# Tuning a minibinder against chorismate mutase

Target sequence (chorismate mutase): MAVRAVRGAVQLERDDAGHMRDQVGELLTVVLERNGLTADDLISIWFTATPDLHSDFPAAAARDLGIVDVPLICAQELDIAGAMPRVVRLLAHVETDLPKSAVAHVYLGAAAALRKDIAQ

Starting minibinder, 65 residues: GRPASALLKVTERPDYVVLYLQLPYQDENGRPKTLIKRKKVPKSELEKYKQKFRQIAKDFIAQFQ

Computed backbone of the complex, before any changes:
Amino acid sequence: MAVRAVRGAVQLERDDAGHMRDQVGELLTVVLERNGLTADDLISIWFTATPDLHSDFPAAAARDLGIVDVPLICAQELDIAGAMPRVVRLLAHVETDLPKSAVAHVYLGAAAALRKDIAQ
Amino acid sequence: GRPASALLKVTERPDYVVLYLQLPYQDENGRPKTLIKRKKVPKSELEKYKQKFRQIAKDFIAQFQ
Repeated sequence: MAVRAVRGAVQLERDDAGHMRDQVGELLTVVLERNGLTADDLISIWFTATPDLHSDFPAAAARDLGIVDVPLICAQELDIAGAMPRVVRLLAHVETDLPKSAVAHVYLGAAAALRKDIAQ
Repeated sequence: GRPASALLKVTERPDYVVLYLQLPYQDENGRPKTLIKRKKVPKSELEKYKQKFRQIAKDFIAQFQ
């Protein structure tokens, strides 16, 4: 077992609480599935939301999935001119047997453009 | 060890539903684990996918026999 970090992102279509929770819930589910993880492998999850998102905490999606006893934090993303709007990002620390190079980072939909920042 | 219970939850939205399956169990070292499955489906397919999730839970539990 080792500690690894898993990164993910999703672009929302709009600033709506139900939409945010559903899209972030999908992101979390895909992170777990692609890395062969269960909820109990999660050490912590850090969420960021771009400054144009106000409708809810992205961490609410973790509660929707039944993820309990995992420290969660939400923060505002850096407000950089020209940055992609309406993006929720996450950074999860996990316990896994995966080597660093085998960790699957997850970028849904239009957020796939952000994938270029991670050497593949 | 053998799972104690499974939770099947349905969240309804105007145009679709989201199904969740949570299945706590213990691994071979006695550590707690939870299987999580989630799927967004059309409302017309709700009963079909509820049965699929029940079958997933049954098949998973059967591995502990």

The site was largely acidic. One target helix presented Asp22, Gly25, Glu26 and Thr29, another presented Asp64 and Leu65, and the stretch from Thr38 to Asp41 added further carboxylates. The binder faced this surface with three strands. At the start, its Arg13 and Tyr16 engaged target Asp22, its Tyr20 rested on target Asp64 and Leu65, its Lys33 paired with target Asp41, and its Arg38 lay along the helix bearing target Gly25.

All structures and binding changes here were computer predictions, with nothing measured at the bench.

## Trial 1: Val18Leu/Gln22Leu

Val18Leu/Gln22Leu was predicted to leave binding essentially unchanged, so the starting design was kept. Binder Leu18 reached target Asp22 better than valine had, while binder Leu22 traded a hydrogen bond to the target Leu65 backbone for nonpolar contact with that residue. Binder Tyr20 and Arg38 each lost some packing, which may have offset the gains.

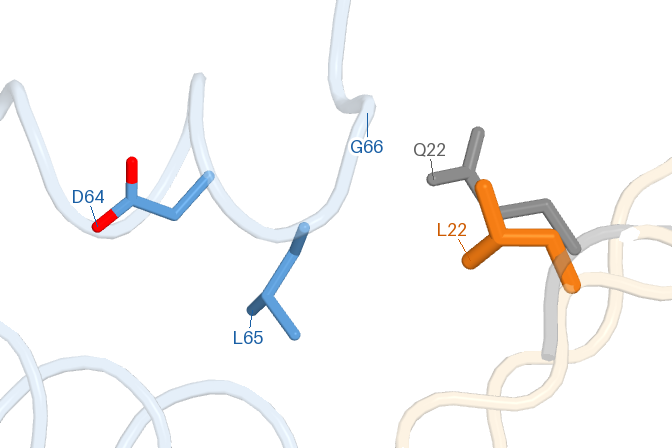
Gln22Leu beside target Asp64, Leu65 and Gly66, with the old side chain gray, the new one orange and target residues blue. These views use one predicted model apiece and draw its polar contacts as dashes; only those that persist from model to model count as bonds in the text.

## Trial 2: Tyr16Arg/Lys40Glu

Tyr16Arg/Lys40Glu was predicted to weaken binding and was dropped. The variant could not be placed reliably on the target. Binder Tyr16 had both touched and hydrogen-bonded to target Asp22, while binder Lys40 had only grazed target Gln23. A new carboxylate near this acidic helix was a plausible liability.

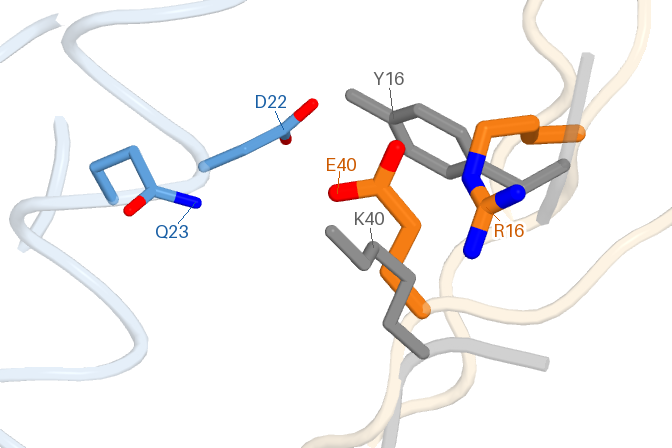
Tyr16Arg and Lys40Glu with target Asp22 and Gln23.

## Trial 3: Lys33Glu/Lys37Ala

Predicted binding weakened with Lys33Glu/Lys37Ala, and the starting design stayed. No dependable pose emerged, but binder Lys33 had formed a salt bridge with target Asp41, so reversing its charge probably turned attraction into repulsion. Binder Lys37 had little contact to lose, having only brushed target Glu33.

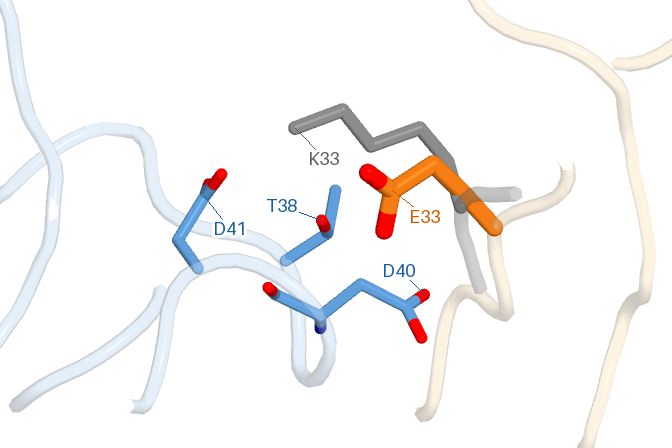
Lys33Glu, superimposed on the earlier pose, with target Thr38, Asp40 and Asp41.

## Trial 4: Thr11Ile/Gln22Leu

Thr11Ile/Gln22Leu was predicted to strengthen binding greatly and became the best design so far. Binder Thr11 had made no consistent contact, whereas isoleucine settled against target Asp64. Binder Leu22 again replaced a hydrogen bond with packing against target Leu65, and binder Thr34 gained a backbone-to-backbone hydrogen bond with target Ala39.

Those last two changes had also appeared in trial 1 without net benefit. That pointed toward the extra nonpolar surface of Ile11, although neither mutation was tested alone.

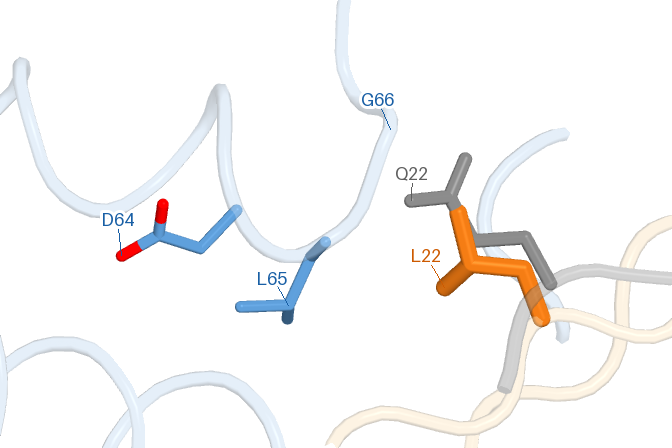
Gln22Leu with target Asp64, Leu65 and Gly66.

## Trial 5: Arg13Leu/Leu35Arg/Arg38Glu

Arg13Leu/Leu35Arg/Arg38Glu was predicted to weaken binding sharply and was discarded. With no trustworthy pose, only the old contacts offered clues. Binder Arg13 had paired with target Asp22, binder Leu35 had rested on target Thr38, and binder Arg38 had lain over target Glu26 and Thr29. Removing both arginines from an acidic helix while adding a glutamate likely spoiled the charge match.

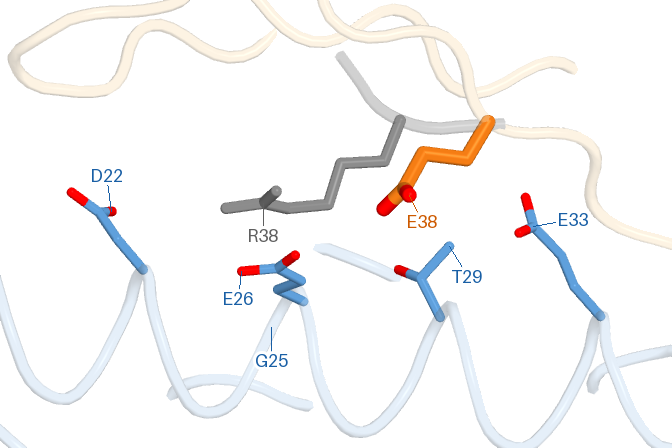
Arg38Glu, superimposed on the earlier pose, with target Asp22, Gly25, Glu26, Thr29 and Glu33.

## Trial 6: Arg13Phe/Tyr16Asn

Arg13Phe/Tyr16Asn made little difference to predicted binding and was not adopted. Binder Phe13 gave up the salt bridge but covered target Gly18, Arg21 and Asp22, and no longer held a positive charge near that arginine. Binder Asn16 lost the tyrosine's contacts. Meanwhile, binder Arg38 and Lys40 formed salt bridges to target Asp22, suggesting that neighbors could compensate.

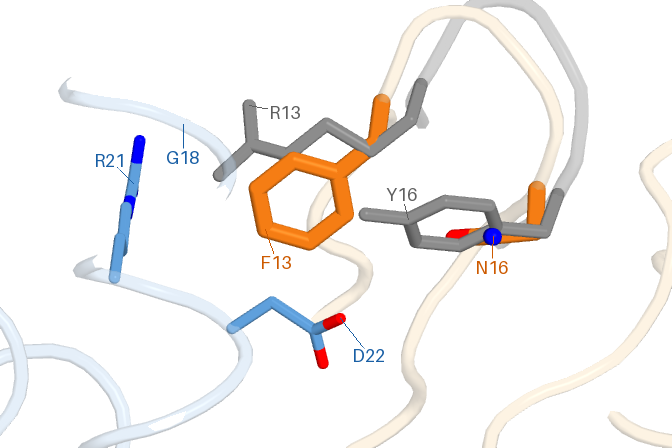
Arg13Phe and Tyr16Asn with target Gly18, Arg21 and Asp22.

## Trial 7: Pro24Lys/Pro32Lys/Arg38Tyr

Pro24Lys/Pro32Lys/Arg38Tyr was predicted to strengthen binding, and all three mutations were carried forward. Binder Tyr38 kept the arginine's hydrogen bond to the target Asp22 backbone and covered target Gly25 as well as Glu26 and Thr29. Glycine leaves a flat patch on a helix, which can suit a ring.

Neither new lysine made substantial contact. Their charge, or the removal of prolines from the strands, could still have contributed.

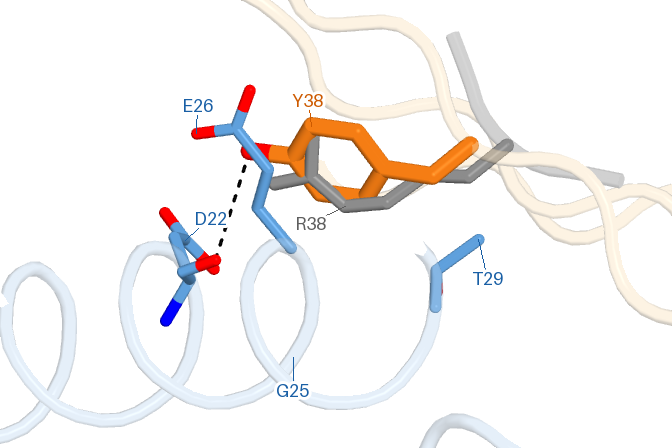
Arg38Tyr with target Asp22, Gly25, Glu26 and Thr29.

## Trial 8: Arg13Tyr/Tyr20Phe/Gln63Lys

Much weaker binding was predicted for Arg13Tyr/Tyr20Phe/Gln63Lys, which was set aside. Its pose was uncertain. The mutations removed the charge that paired binder Arg13 with target Asp22, along with the hydroxyl of binder Tyr20, which had lain against target Gly25, Asp64 and Leu65. Binder Gln63 had made no regular contact. Since a ring at position 13 had been tolerated in trial 6, the old contacts did not clearly explain so large a loss.

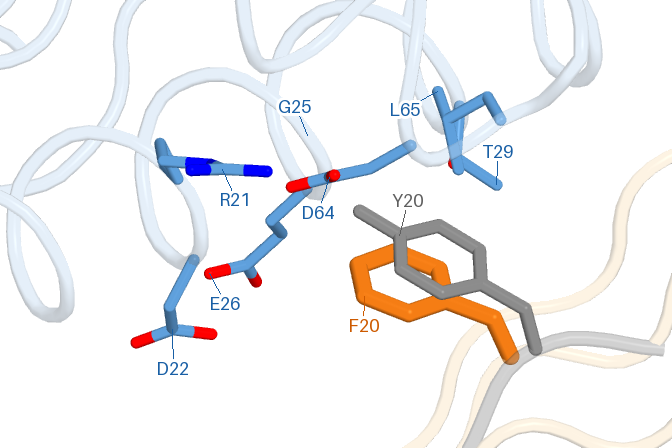
Tyr20Phe amid target residues including Asp22, Gly25, Asp64 and Leu65.

## Trial 9: Lys33Arg/Tyr38Phe

Lys33Arg/Tyr38Phe was predicted to strengthen binding and became the best design so far. Binder Arg33 kept the salt bridge to target Asp41, added one to target Asp40 and hydrogen-bonded to target Thr38. Its broad guanidinium group plausibly served this cluster better than lysine's single amine. Binder Phe38 lost the tyrosine's hydrogen bond but still covered target Gly25, Glu26 and Thr29, so the hydroxyl appeared dispensable.

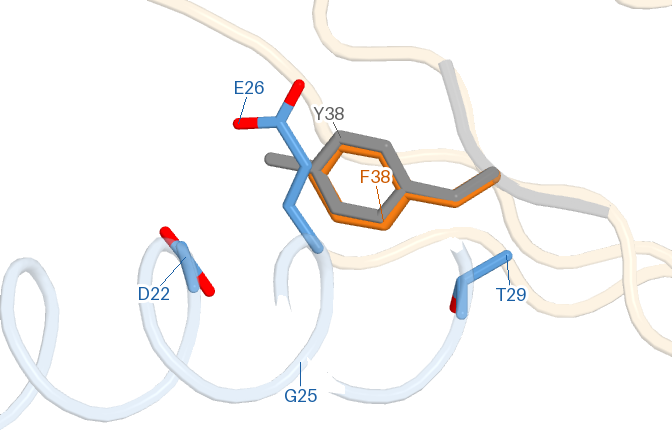
Tyr38Phe with target Asp22, Gly25, Glu26 and Thr29.

## Trial 10: Ile11Arg/Arg33Lys

Ile11Arg/Arg33Lys was predicted to weaken binding greatly and was rejected. The binder shifted on the target. Its Arg11 hydrogen-bonded to the backbone of target Arg34 instead of resting on target Asp64, and its Lys33 ended up near the like-charged target Arg21. Binder Arg31 also lost a salt bridge to target Glu95. Lysine at position 33 had suited the earlier pose, making Arg11 the likelier cause.

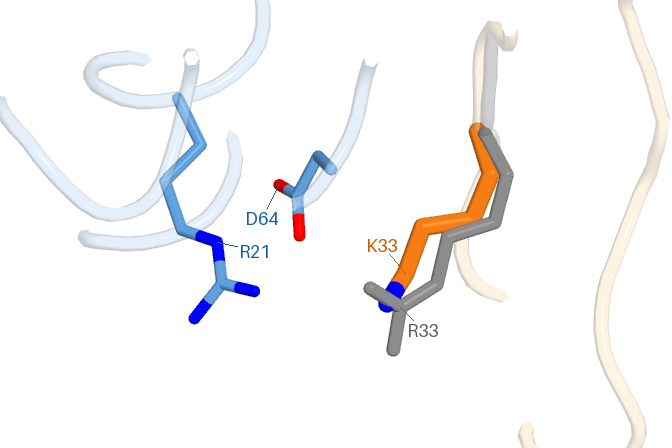
Arg33Lys with target Arg21 and Asp64, the old binder superimposed on the new pose.

## Trial 11: Ile11Asn/Arg13Lys/Phe38Leu

Predicted binding fell steeply with Ile11Asn/Arg13Lys/Phe38Leu, so none was kept. The new contacts could not be read with confidence. The mutations made the binder's contact with target Asp64 polar, shortened a partner of target Asp22 and removed the ring over target Gly25. Any of these could have mattered.

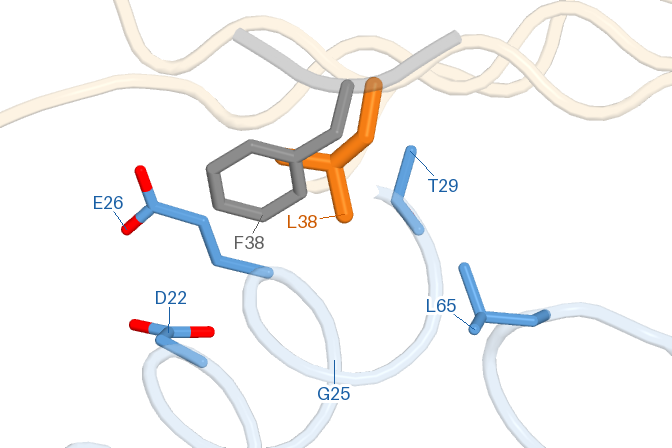
Phe38Leu with target Asp22, Gly25, Glu26, Thr29 and Leu65.

## Trial 12: Arg31His/Thr34His/Leu35Val

Arg31His/Thr34His/Leu35Val was predicted to weaken binding and was dropped. Binder His34 added packing against target Ala39 and Gly66, plus hydrogen bonds with target Asp40 and Leu65, and binder Val35 still touched target Thr38. However, binder His31 lost the salt bridges to target Asp40 and Glu95, and binder Arg33 let go of target Thr38. The losses around this acidic patch apparently outweighed the new contacts.

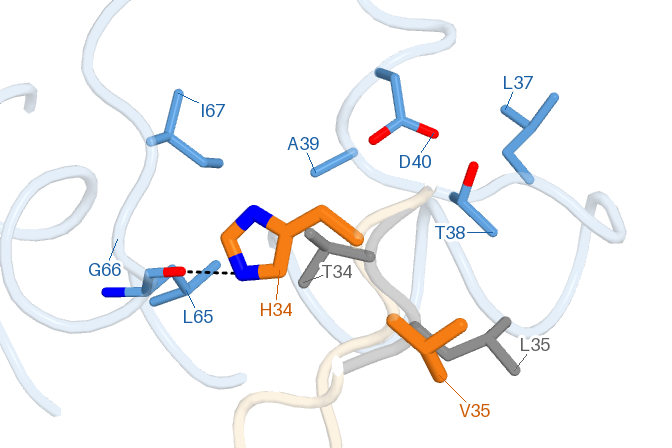
Thr34His and Leu35Val with target Leu37 through Asp40 and Leu65 through Ile67.

## Trial 13: Leu35Tyr/Phe38Arg

A large loss of binding was predicted for Leu35Tyr/Phe38Arg, and it was not retained. Binder Arg38 regained its hydrogen bond to the target Asp22 backbone but left target Gly25 uncovered. Binder Tyr35 still rested on target Thr38, though binder Arg33 lost its hydrogen bond there. The result suggested that shape mattered more than charge at position 38, but the bulkier Tyr35 may have shared the blame.

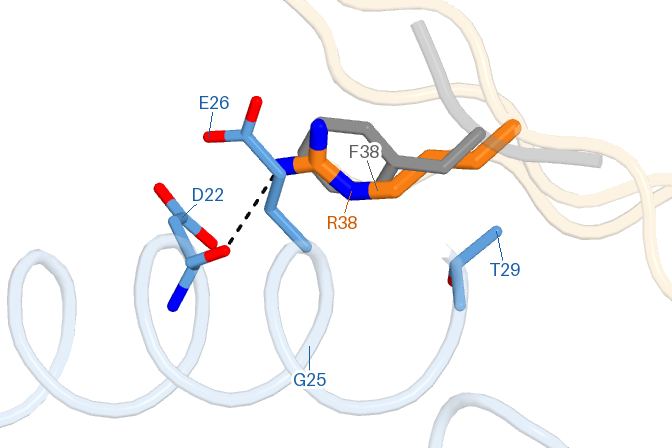
Phe38Arg with target Asp22, Gly25, Glu26 and Thr29.

## Trial 14: Tyr20Arg/Leu22Phe

Tyr20Arg/Leu22Phe was predicted to weaken binding, leaving the best design so far in place. Binder Arg20 formed a salt bridge with target Asp64 but abandoned target Leu65, which binder Phe22 still touched. Binder Ile11 lost its packing against target Asp64, and binder Lys9 lost its hydrogen bond to that residue's backbone. The new ion pair seemed a poor trade for the existing fit.

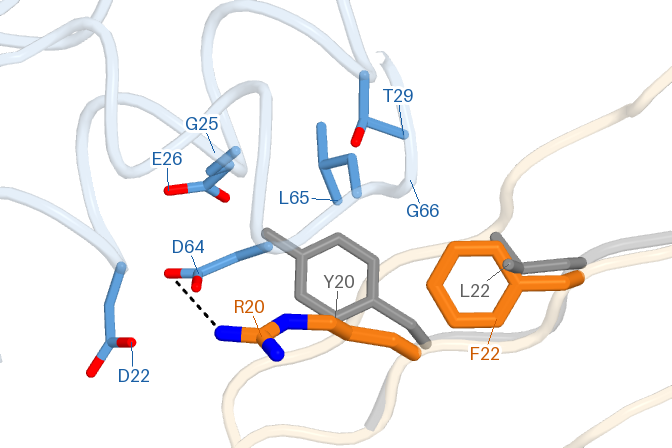
Tyr20Arg and Leu22Phe amid target residues including Asp64, Leu65 and Gly66.

## Trial 15: Val18Ala/Leu22Phe/Phe38Met

Val18Ala/Leu22Phe/Phe38Met was predicted to weaken binding severely and was discarded. Binder Ala18 hardly reached target Asp22, and binder Met38 touched that residue but missed target Gly25. Binder Phe22 stayed on target Leu65, yet binder Ile11 and Tyr20 came away from target Asp64. Ile11 had lost this contact in both Phe22 variants, hinting that the larger side chain disturbed nearby packing. A new salt bridge from binder Lys40 to target Glu26 did not rescue the design.

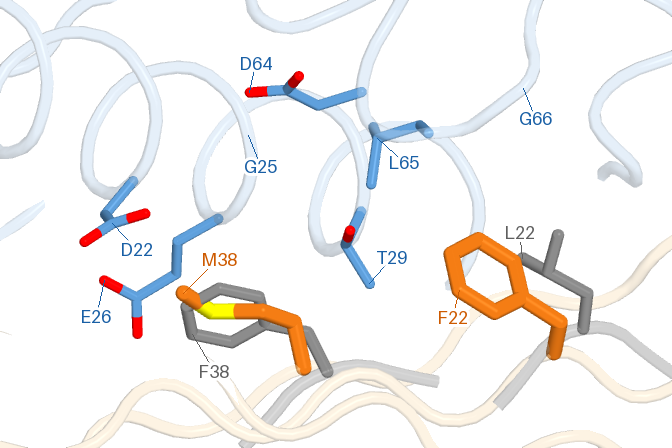
Phe38Met and Leu22Phe amid target residues including Gly25, Glu26, Thr29 and Leu65.

## Trial 16: Arg13Gln/Arg31Lys

With Arg13Gln/Arg31Lys, binding was predicted to weaken greatly, and both arginines were kept. Binder Gln13 only skimmed target Gly18 and Asp22, binder Lys31 failed to maintain the salt bridges to target Asp40 and Glu95, and binder Phe38 slipped off target Gly25. Lysine had preserved the charge at position 31 but not the contacts, suggesting that arginine's reach mattered.

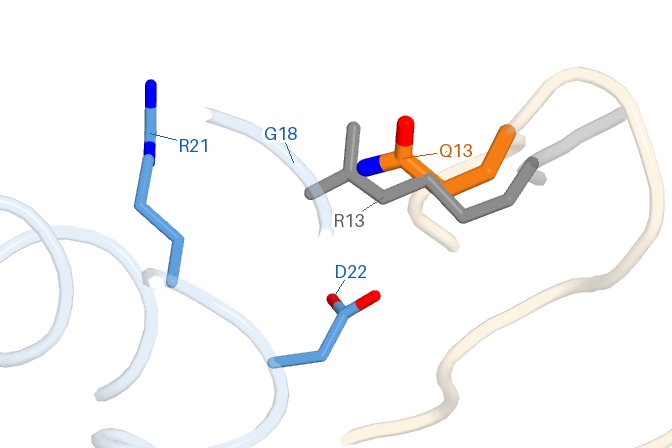
Arg13Gln with target Gly18, Arg21 and Asp22.

## Trial 17: Val18His/Arg31Lys/Thr34Asn

Val18His/Arg31Lys/Thr34Asn was predicted to weaken binding sharply and was rejected. Binder His18 still touched target Asp22, and binder Asn34 kept the backbone bond to target Ala39 while adding one to target Asp40. Binder Lys31, however, paired with target Asp41 instead of Asp40 and Glu95, and binder Arg33 lost its hydrogen bond to target Thr38. Disruption of that network was again a plausible cause.

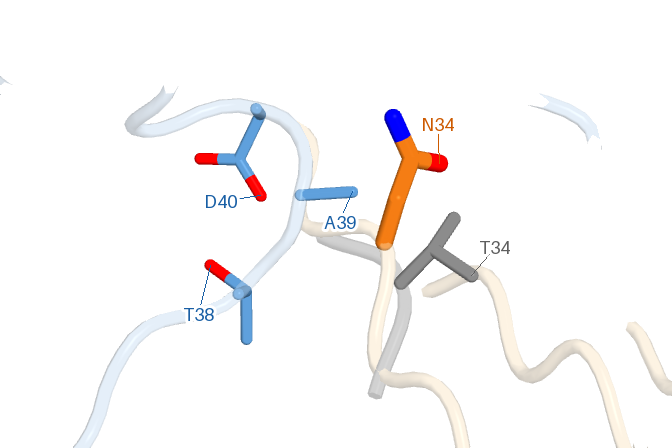
Thr34Asn with target Thr38, Ala39 and Asp40.

## Trial 18: Lys32His/Phe38Asn

Lys32His/Phe38Asn was predicted to weaken binding and was not kept. Binder position 32 remained at the fringe of target Asp40. Binder Asn38 touched target Thr29 but lost target Gly25 and Glu26, and binder Arg33 lost packing against target Asp40. A small polar side chain probably could not replace the ring's broad face.

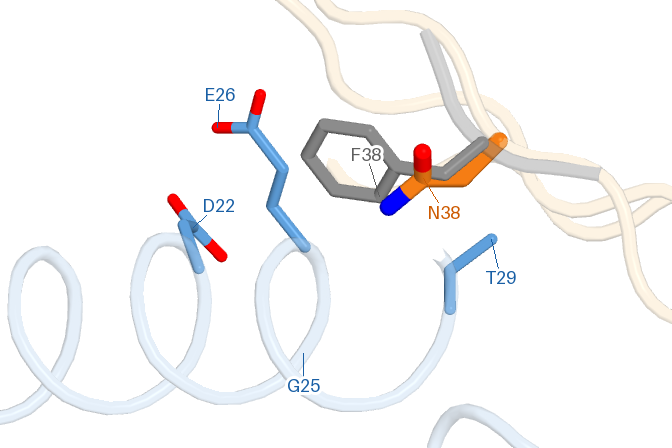
Phe38Asn with target Asp22, Gly25, Glu26 and Thr29.

## The resulting design and what the target wanted

The overall best design came from trial 9 and carried Thr11Ile/Gln22Leu/Pro24Lys/Pro32Lys/Lys33Arg/Arg38Phe. Its interface was modelled confidently, and it was predicted to bind far more strongly than the start.

Final sequence: GRPASALLKVIERPDYVVLYLLLKYQDENGRKRTLIKFKKVPKSELEKYKQKFRQIAKDFIAQFQ

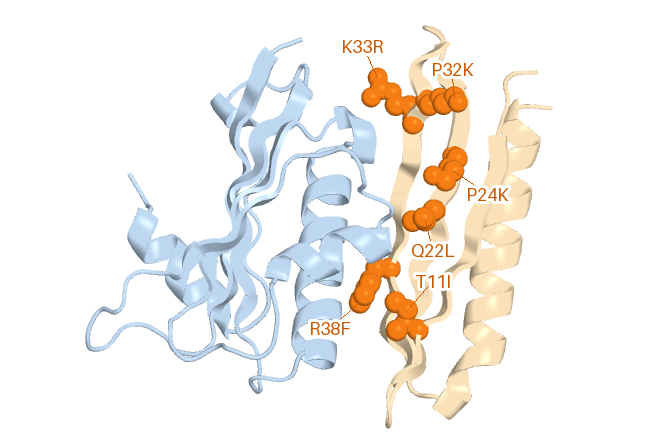
The final complex, with the target pale blue, the binder pale orange and side chains that differ from the start as orange spheres.

The predictions favored close packing across the target helices, flanked by positive charges. Because mutations always came in groups, the preference at each position remained an inference. Binder position 38 did best with an aromatic ring over target Gly25, Glu26 and Thr29. Target Asp64 and Leu65 were best covered by a largely nonpolar patch of binder Ile11, Tyr20, Leu22 and Ile36, with binder Lys9 hydrogen-bonding to the nearby target backbone.

Arginine was favored at binder positions 31 and 33, together reaching target Asp40, Asp41 and Glu95, beside the backbone bond from binder Thr34 to target Ala39. Binder Arg13 suited target Asp22, although phenylalanine was tolerated when neighbors supplied the salt bridges.

The predictions argued against adding glutamate opposite this acidic surface, swapping the interface arginines for lysine, enlarging binder Leu22 to phenylalanine or giving up the ring at position 38. Positive charge was no general remedy either: variants that put arginine into the binder's packing positions 11, 20 or 38 were all predicted to bind more weakly.